# Reading the interface between a minibinder and seryl-tRNA synthetase

Our target was a sequence from the seryl-tRNA synthetase of Variovorax, possibly a single domain of the enzyme.

Here is the target: MPKQTRPATQENATGIVKALKENKEAAQAVEKAADELAVVHAVLDSELPKDSISPDANQAVERASQIEKQLTASSEKLKEVNESLERELSKGSP

And here is the starting minibinder, 86 residues long: SAKKLLLLTLKSHIKLAGQGVLPQIAPLIEVLIDLIVLFAADDGDKKLVKELEQIIEEAKNDPKVKEAGEFAQKSFDFNKEKKINN

Structure prediction before any mutation:
Amino acid sequence: MPKQTRPATQENATGIVKALKENKEAAQAVEKAADELAVVHAVLDSELPKDSISPDANQAVERASQIEKQLTASSEKLKEVNESLERELSKGSP
Amino acid sequence: SAKKLLLLTLKSHIKLAGQGVLPQIAPLIEVLIDLIVLFAADDGDKKLVKELEQIIEEAKNDPKVKEAGEFAQKSFDFNKEKKINN
Repeated sequence: MPKQTRPATQENATGIVKALKENKEAAQAVEKAADELAVVHAVLDSELPKDSISPDANQAVERASQIEKQLTASSEKLKEVNESLERELSKGSP
Repeated sequence: SAKKLLLLTLKSHIKLAGQGVLPQIAPLIEVLIDLIVLFAADDGDKKLVKELEQIIEEAKNDPKVKEAGEFAQKSFDFNKEKKINN
């Protein structure tokens, strides 16, 4: 039973808060995964002699570097979306 | 060591994928498994393969990350078939 305000307005705010939480968790998970892969790449570069690495392993290391860069860019995009959601939430808050 | 770091990173990525970002992290899981299999083959390291299998099996039995564990299993199976076929 609605008492004072539209239920749809409260449901919209709840949806934005949920979306913000999910986006923040996703951005953090992606960023952490990218950071961990960057550490793997650095360790592989320092511990493996280039002459002893098979072409397939070298190709996989290079693919890991490309994916890490793509995930870093995705994490930055998610952070921008999160900032926009926070601004909208501040505007919609009574 | 590099091998231990690869295993730990795979476990971490499987856990992170359970936070609803499996599509975003799946390429990393695939790459990590590919690297582990390649390094195990290069060194003849059967223990490393066994540890990889254990990580995947644990993930498949954990409801929080079962989907990521199943993806990891598919990736591992694909790598084994690729090596057999040469």

The site was mostly helical. One stretch of the target, from E25 to E47, faced the binder's first helix and parts of its second. Another, from D56 to S74, lay along that second helix, and target L48 and S54 sat in the loop between the stretches. Much of this surface was alanine, valine and leucine, interrupted by charges such as E36, D56 and R63.

All the structures and outcomes here were predicted by a model, and none was measured. Each design was made from the current lead, the best so far, and compared with it.

## Nonpolar contacts along the binder's helices

Let's begin with F39→M, on the binder's second helix, where phenylalanine rested against target L44, L48 and A57. What this mutation produced was essentially unaltered predicted binding, so the starting design stayed in place. Methionine only grazed target L44 and L48. The thinner contact did not explain the tie, though a large nonpolar side chain may have been enough.

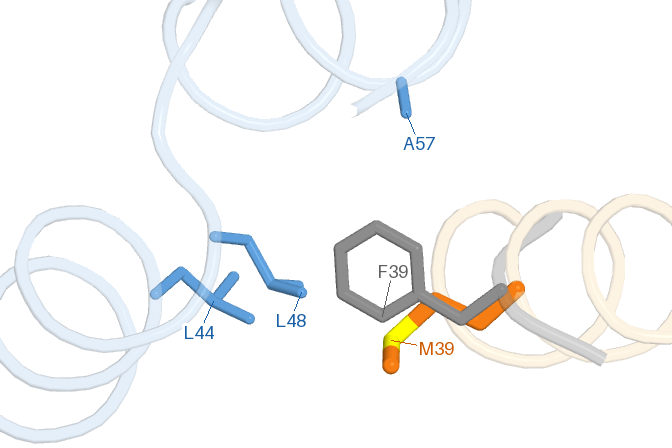
Binder F39→M, with the old side chain in gray, the new one in orange, and target L44, L48 and A57 in blue. In every panel, a dashed line is a polar contact in that particular model; the text follows the consensus of the predictions, so the two can differ.

Next came L5→Y/V21→I. Binder L5, on the first helix, touched target V39, V40 and V43, while V21, on the second, touched target A26 and V30. Introduced into the current lead, the pair produced a loss in predicted binding and was dropped. Neither new side chain could be placed reliably. Both were larger, so crowding was plausible, but we cannot single out either.

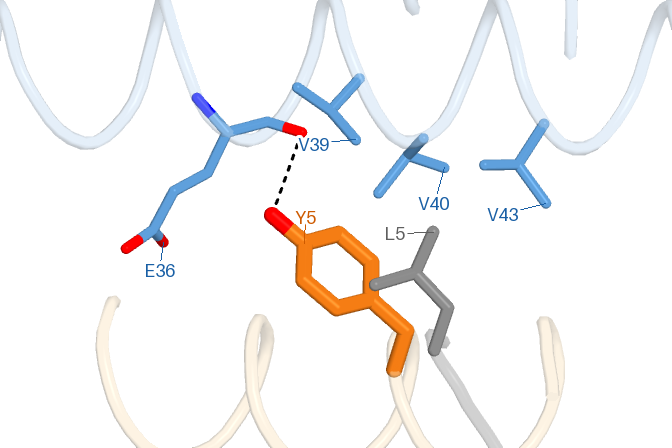
Binder L5→Y beside target E36, V39, V40 and V43.

Now consider L38→I, at a second-helix leucine that lay against target D56 and A57. The change was neutral for predicted binding and was not kept. Isoleucine met the same partners, and binder D42 gained a hydrogen bond to target S54. Moving the branch point apparently mattered little here.

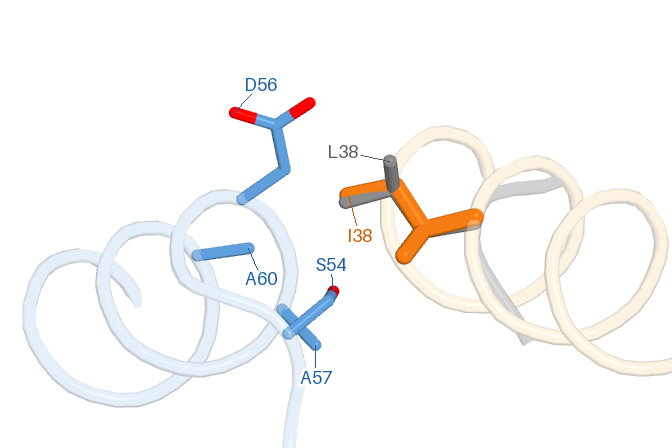
Binder L38→I with target S54, D56, A57 and A60.

V31→M lengthened a valine on the same helix that nestled against target R63, A64 and I67. It left the binder's modelled hold looser than the current lead's, and valine stayed. No trustworthy pose emerged, so it is only a guess that the long, flexible methionine fitted this spot poorly.

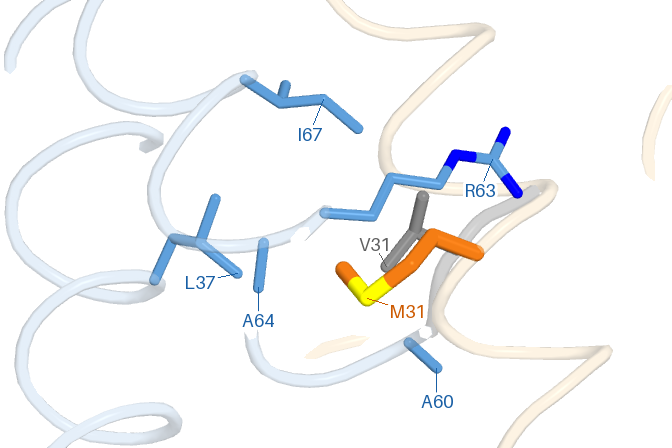
Binder V31→M among target L37, A60, R63, A64 and I67.

## Around target D56 and R63

L38→K put a positive charge where leucine had touched target D56 and A57. Applied to the current lead, it was computed to be binding-neutral and was set aside. Lysine kept both contacts, and binder D42 hydrogen-bonded to the backbone of target S54. No salt bridge to target D56 appeared, so lysine's hydrocarbon stem probably just stood in for leucine.

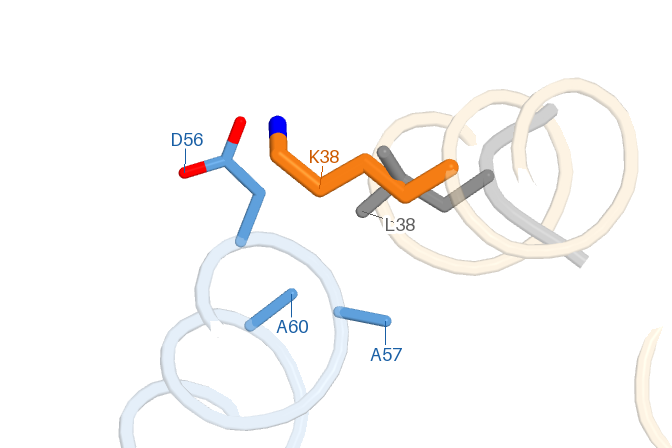
Binder L38→K next to target D56, A57 and A60.

D34→Q removed a charge from the second helix, where aspartate formed a salt bridge with target R63. Adding it to the binder was predicted to make binding tighter, and this design became the current lead. Glutamine held target R63 through a hydrogen bond and also reached target A60. Elsewhere, binder D42 gained a hydrogen bond to target S54, binder A2 lost its backbone hydrogen bond to target E47, and binder L5 left target V39. The longer side chain may have helped by combining polar contact with packing.

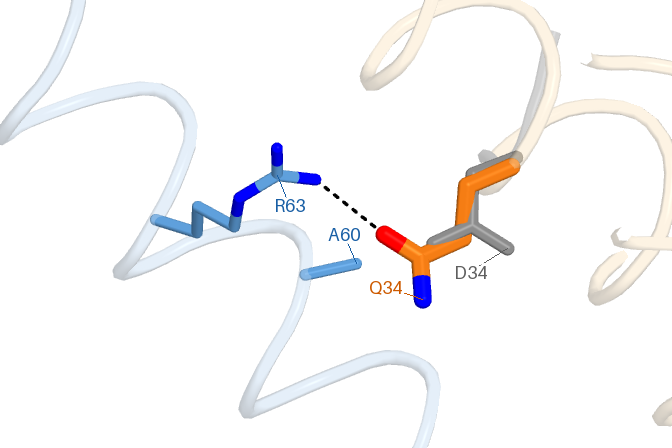
Binder D34→Q with target A60 and R63.

K83→Y took us to the binder's fourth helix, to a lysine with no lasting target contact. What it produced was tighter predicted binding, and it was carried forward. Tyrosine settled against target D56, and binder F39 picked up target I53. The broad ring probably extended the interface where a mobile lysine had not.

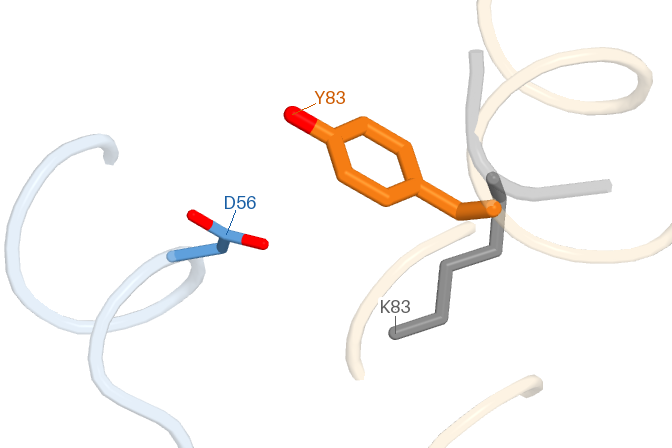
Binder K83→Y beside target D56.

Back on the second helix, E30→D shortened a glutamate that was salt-bridged to target R63. Introduced into the current lead, it produced a gain in computed binding and was kept. Aspartate made the same bridge, so the contacts did not explain the gain. Perhaps the shorter chain gave up less freedom on pairing.

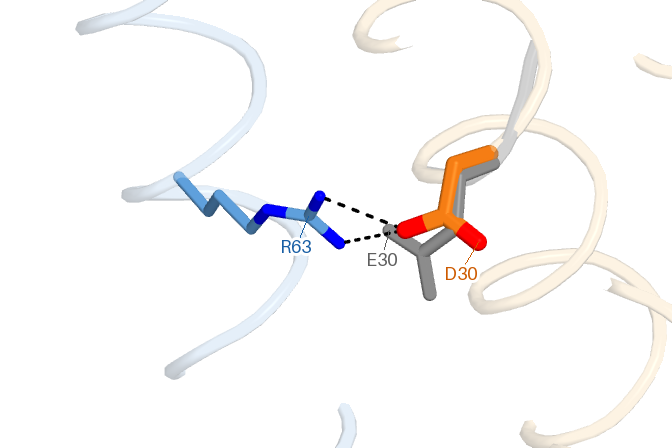
Binder E30→D facing target R63.

## The target's loop and its flanking helices

F39→Q placed an amide where the ring now touched target L44, L48, I53 and A57. The change hurt predicted binding, and phenylalanine stayed. Glutamine merely brushed target L48. Binder A2 regained its bond to target E47 and binder L32 met target V40, but binder D42 lost target S54. Since methionine had been tolerated, this patch likely needed nonpolar bulk more than a ring as such.

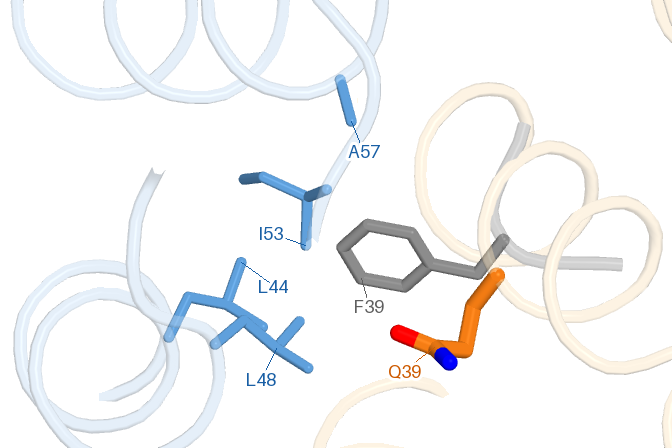
Binder F39→Q with target L44, L48, I53 and A57.

L5→A/T9→R changed two first-helix residues: the leucine touched target V40 and V43, and the threonine target E36 and V40. The pair left the modelled hold far looser and was discarded. Alanine reached only target V43, while arginine kept threonine's partners. Hydrogen bonds from binder H13 to target E36 and binder D42 to target S54 vanished, although binder A2 gained target E47 and L48, and binder L6 gained target V40. Lost packing, an intrusive arginine, or both could have been responsible.

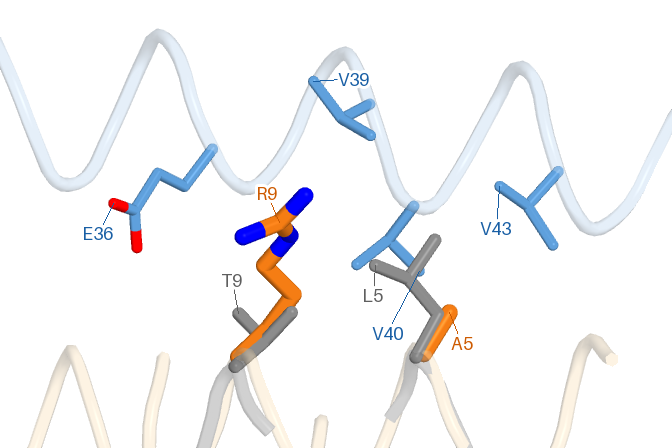
Binder L5→A/T9→R alongside target E36, V39, V40 and V43.

L38→G removed the side chain lying on target D56 and A57. Applied to the current lead, it strongly disfavored predicted binding and went no further. Glycine made no stable contact, binder V31 lost target I67, and binder F39 lost target A57. Recall that isoleucine and lysine both served here. Glycine probably left a gap, and may also have loosened the helix.

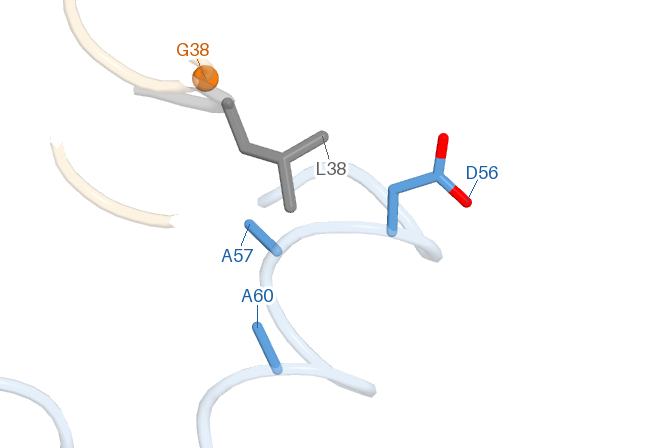
Binder L38→G near target D56, A57 and A60.

H13→L replaced a first-helix histidine that lay against target A33 and E36, hydrogen-bonding to E36 and to the backbone of A33. Adding it was expected to make binding weaker, so histidine remained. Leucine kept only the packing against target A33, while binder T9 lost target E36 and binder L32 lost target L37. A nonpolar side chain presumably could not make up for those hydrogen bonds.

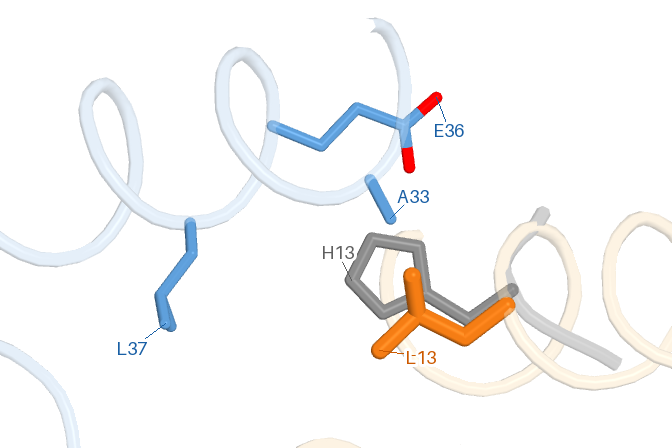
Binder H13→L with target A33, E36 and L37.

## Along the binder's second helix

L35→I reshaped a leucine that sat against target A60 and V61. What it produced was about the same predicted binding, and the current lead stood. Isoleucine touched both residues too, suggesting that either shape could cover this nonpolar patch.

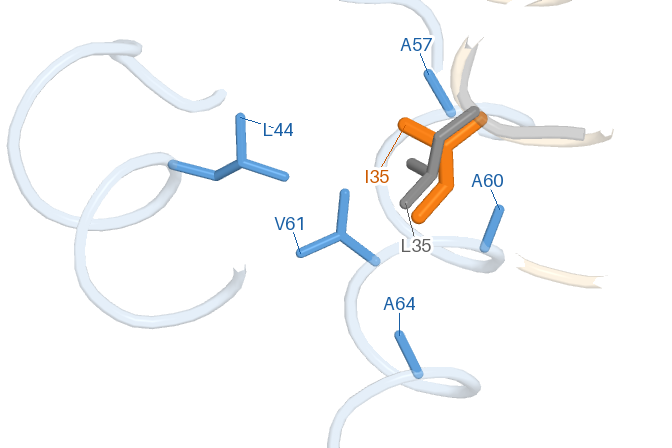
Binder L35→I among target L44, A57, A60, V61 and A64.

Then came L28→A/L38→I. Binder L28 pressed against target A33, L37, I67 and L71, and binder L38 against target D56 and A57. Introduced into the current lead, the pair produced a large gain in predicted binding, and both mutations were carried forward. Alanine only skimmed target L37, I67 and L71, while isoleucine kept its predecessor's partners. Binder L32 gained target V40, and binder F39 lost target I53.

A smaller residue at 28 may have let the helices settle together more comfortably. But although L38→I alone had been neutral, that was in an earlier background, so the credit belongs to the pair.

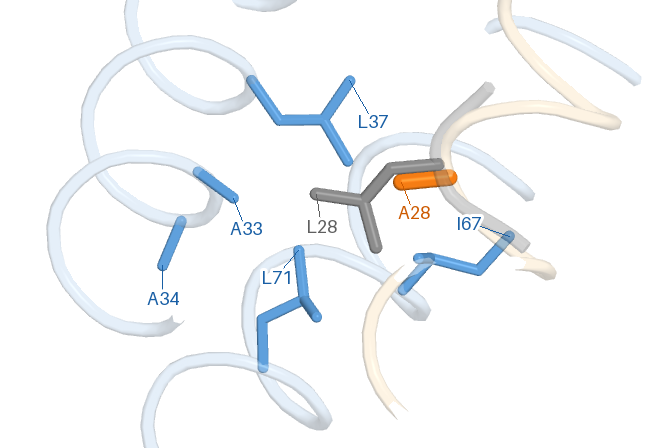
Binder L28→A with target A33, A34, L37, I67 and L71.

D30→Q/V31→L altered the aspartate bridged to target R63 and the valine touching target R63, A64 and I67. The change was neutral for computed binding and was not adopted. Glutamine hydrogen-bonded to target R63, leucine added target A60, and binder Y83 gained a hydrogen bond to target D56. Meanwhile, binder Q34 lost target A60, and binder L35 lost target L44 and V61. The gains and losses may have cancelled.

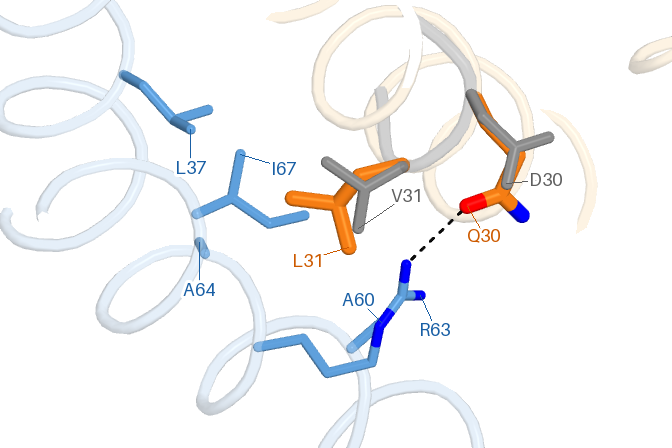
Binder D30→Q/V31→L beside target L37, A60, R63, A64 and I67.

K11→E/I25→L reversed a first-helix charge that had no persistent target contact and replaced a second-helix isoleucine touching target A33. The pair left the predicted hold about as it was, and neither mutation was kept. Glutamate likewise found no steady partner, while leucine touched target V30 as well as A33, apparently too modest a difference to matter.

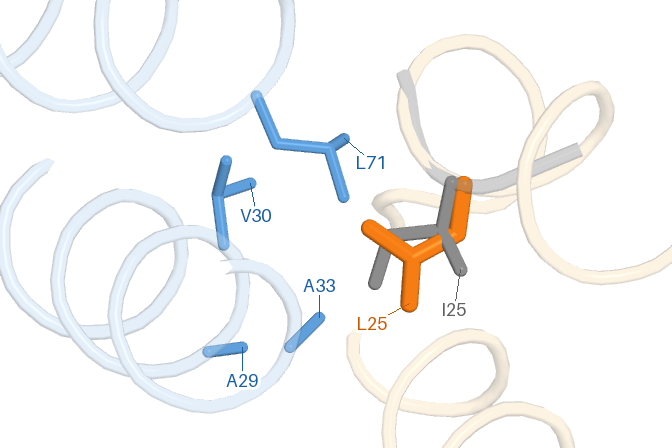
Binder I25→L with target A29, V30, A33 and L71.

## The interface as a whole

The best design in the series carried L28→A/E30→D/D34→Q/L38→I/K83→Y. It was predicted to bind far better than the start, with a confidently modelled interface.

Here is its sequence: SAKKLLLLTLKSHIKLAGQGVLPQIAPAIDVLIQLIVIFAADDGDKKLVKELEQIIEEAKNDPKVKEAGEFAQKSFDFNKEKYINN

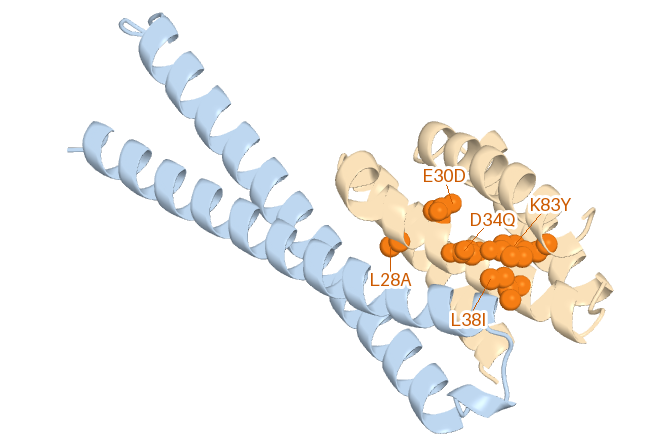
The whole final complex, with the target in pale blue, the binder in pale orange, and side chains that differ from the start as orange spheres.

So what did this target want? Along the binder's second helix, the predictions favored a nonpolar face of well-matched sizes: alanine at 28 together with isoleucine at 38, valine at 31, leucine or isoleucine at 35, and phenylalanine or methionine at 39. Around target R63 they favored a short acid at binder 30 and glutamine at 34, and against target D56, a tyrosine at binder 83. On the first helix, they favored keeping the hydrogen-bonding histidine at 13, along with the combination of L5 and T9.

They disfavored glycine at binder 38, glutamine at 39, methionine at 31 and leucine at 13, as well as both pairs that replaced binder L5. More bulk was no guarantee of better predicted binding. The favored binder covered the target's nonpolar patches with side chains that fitted, and supplied polar partners for target E36 and R63.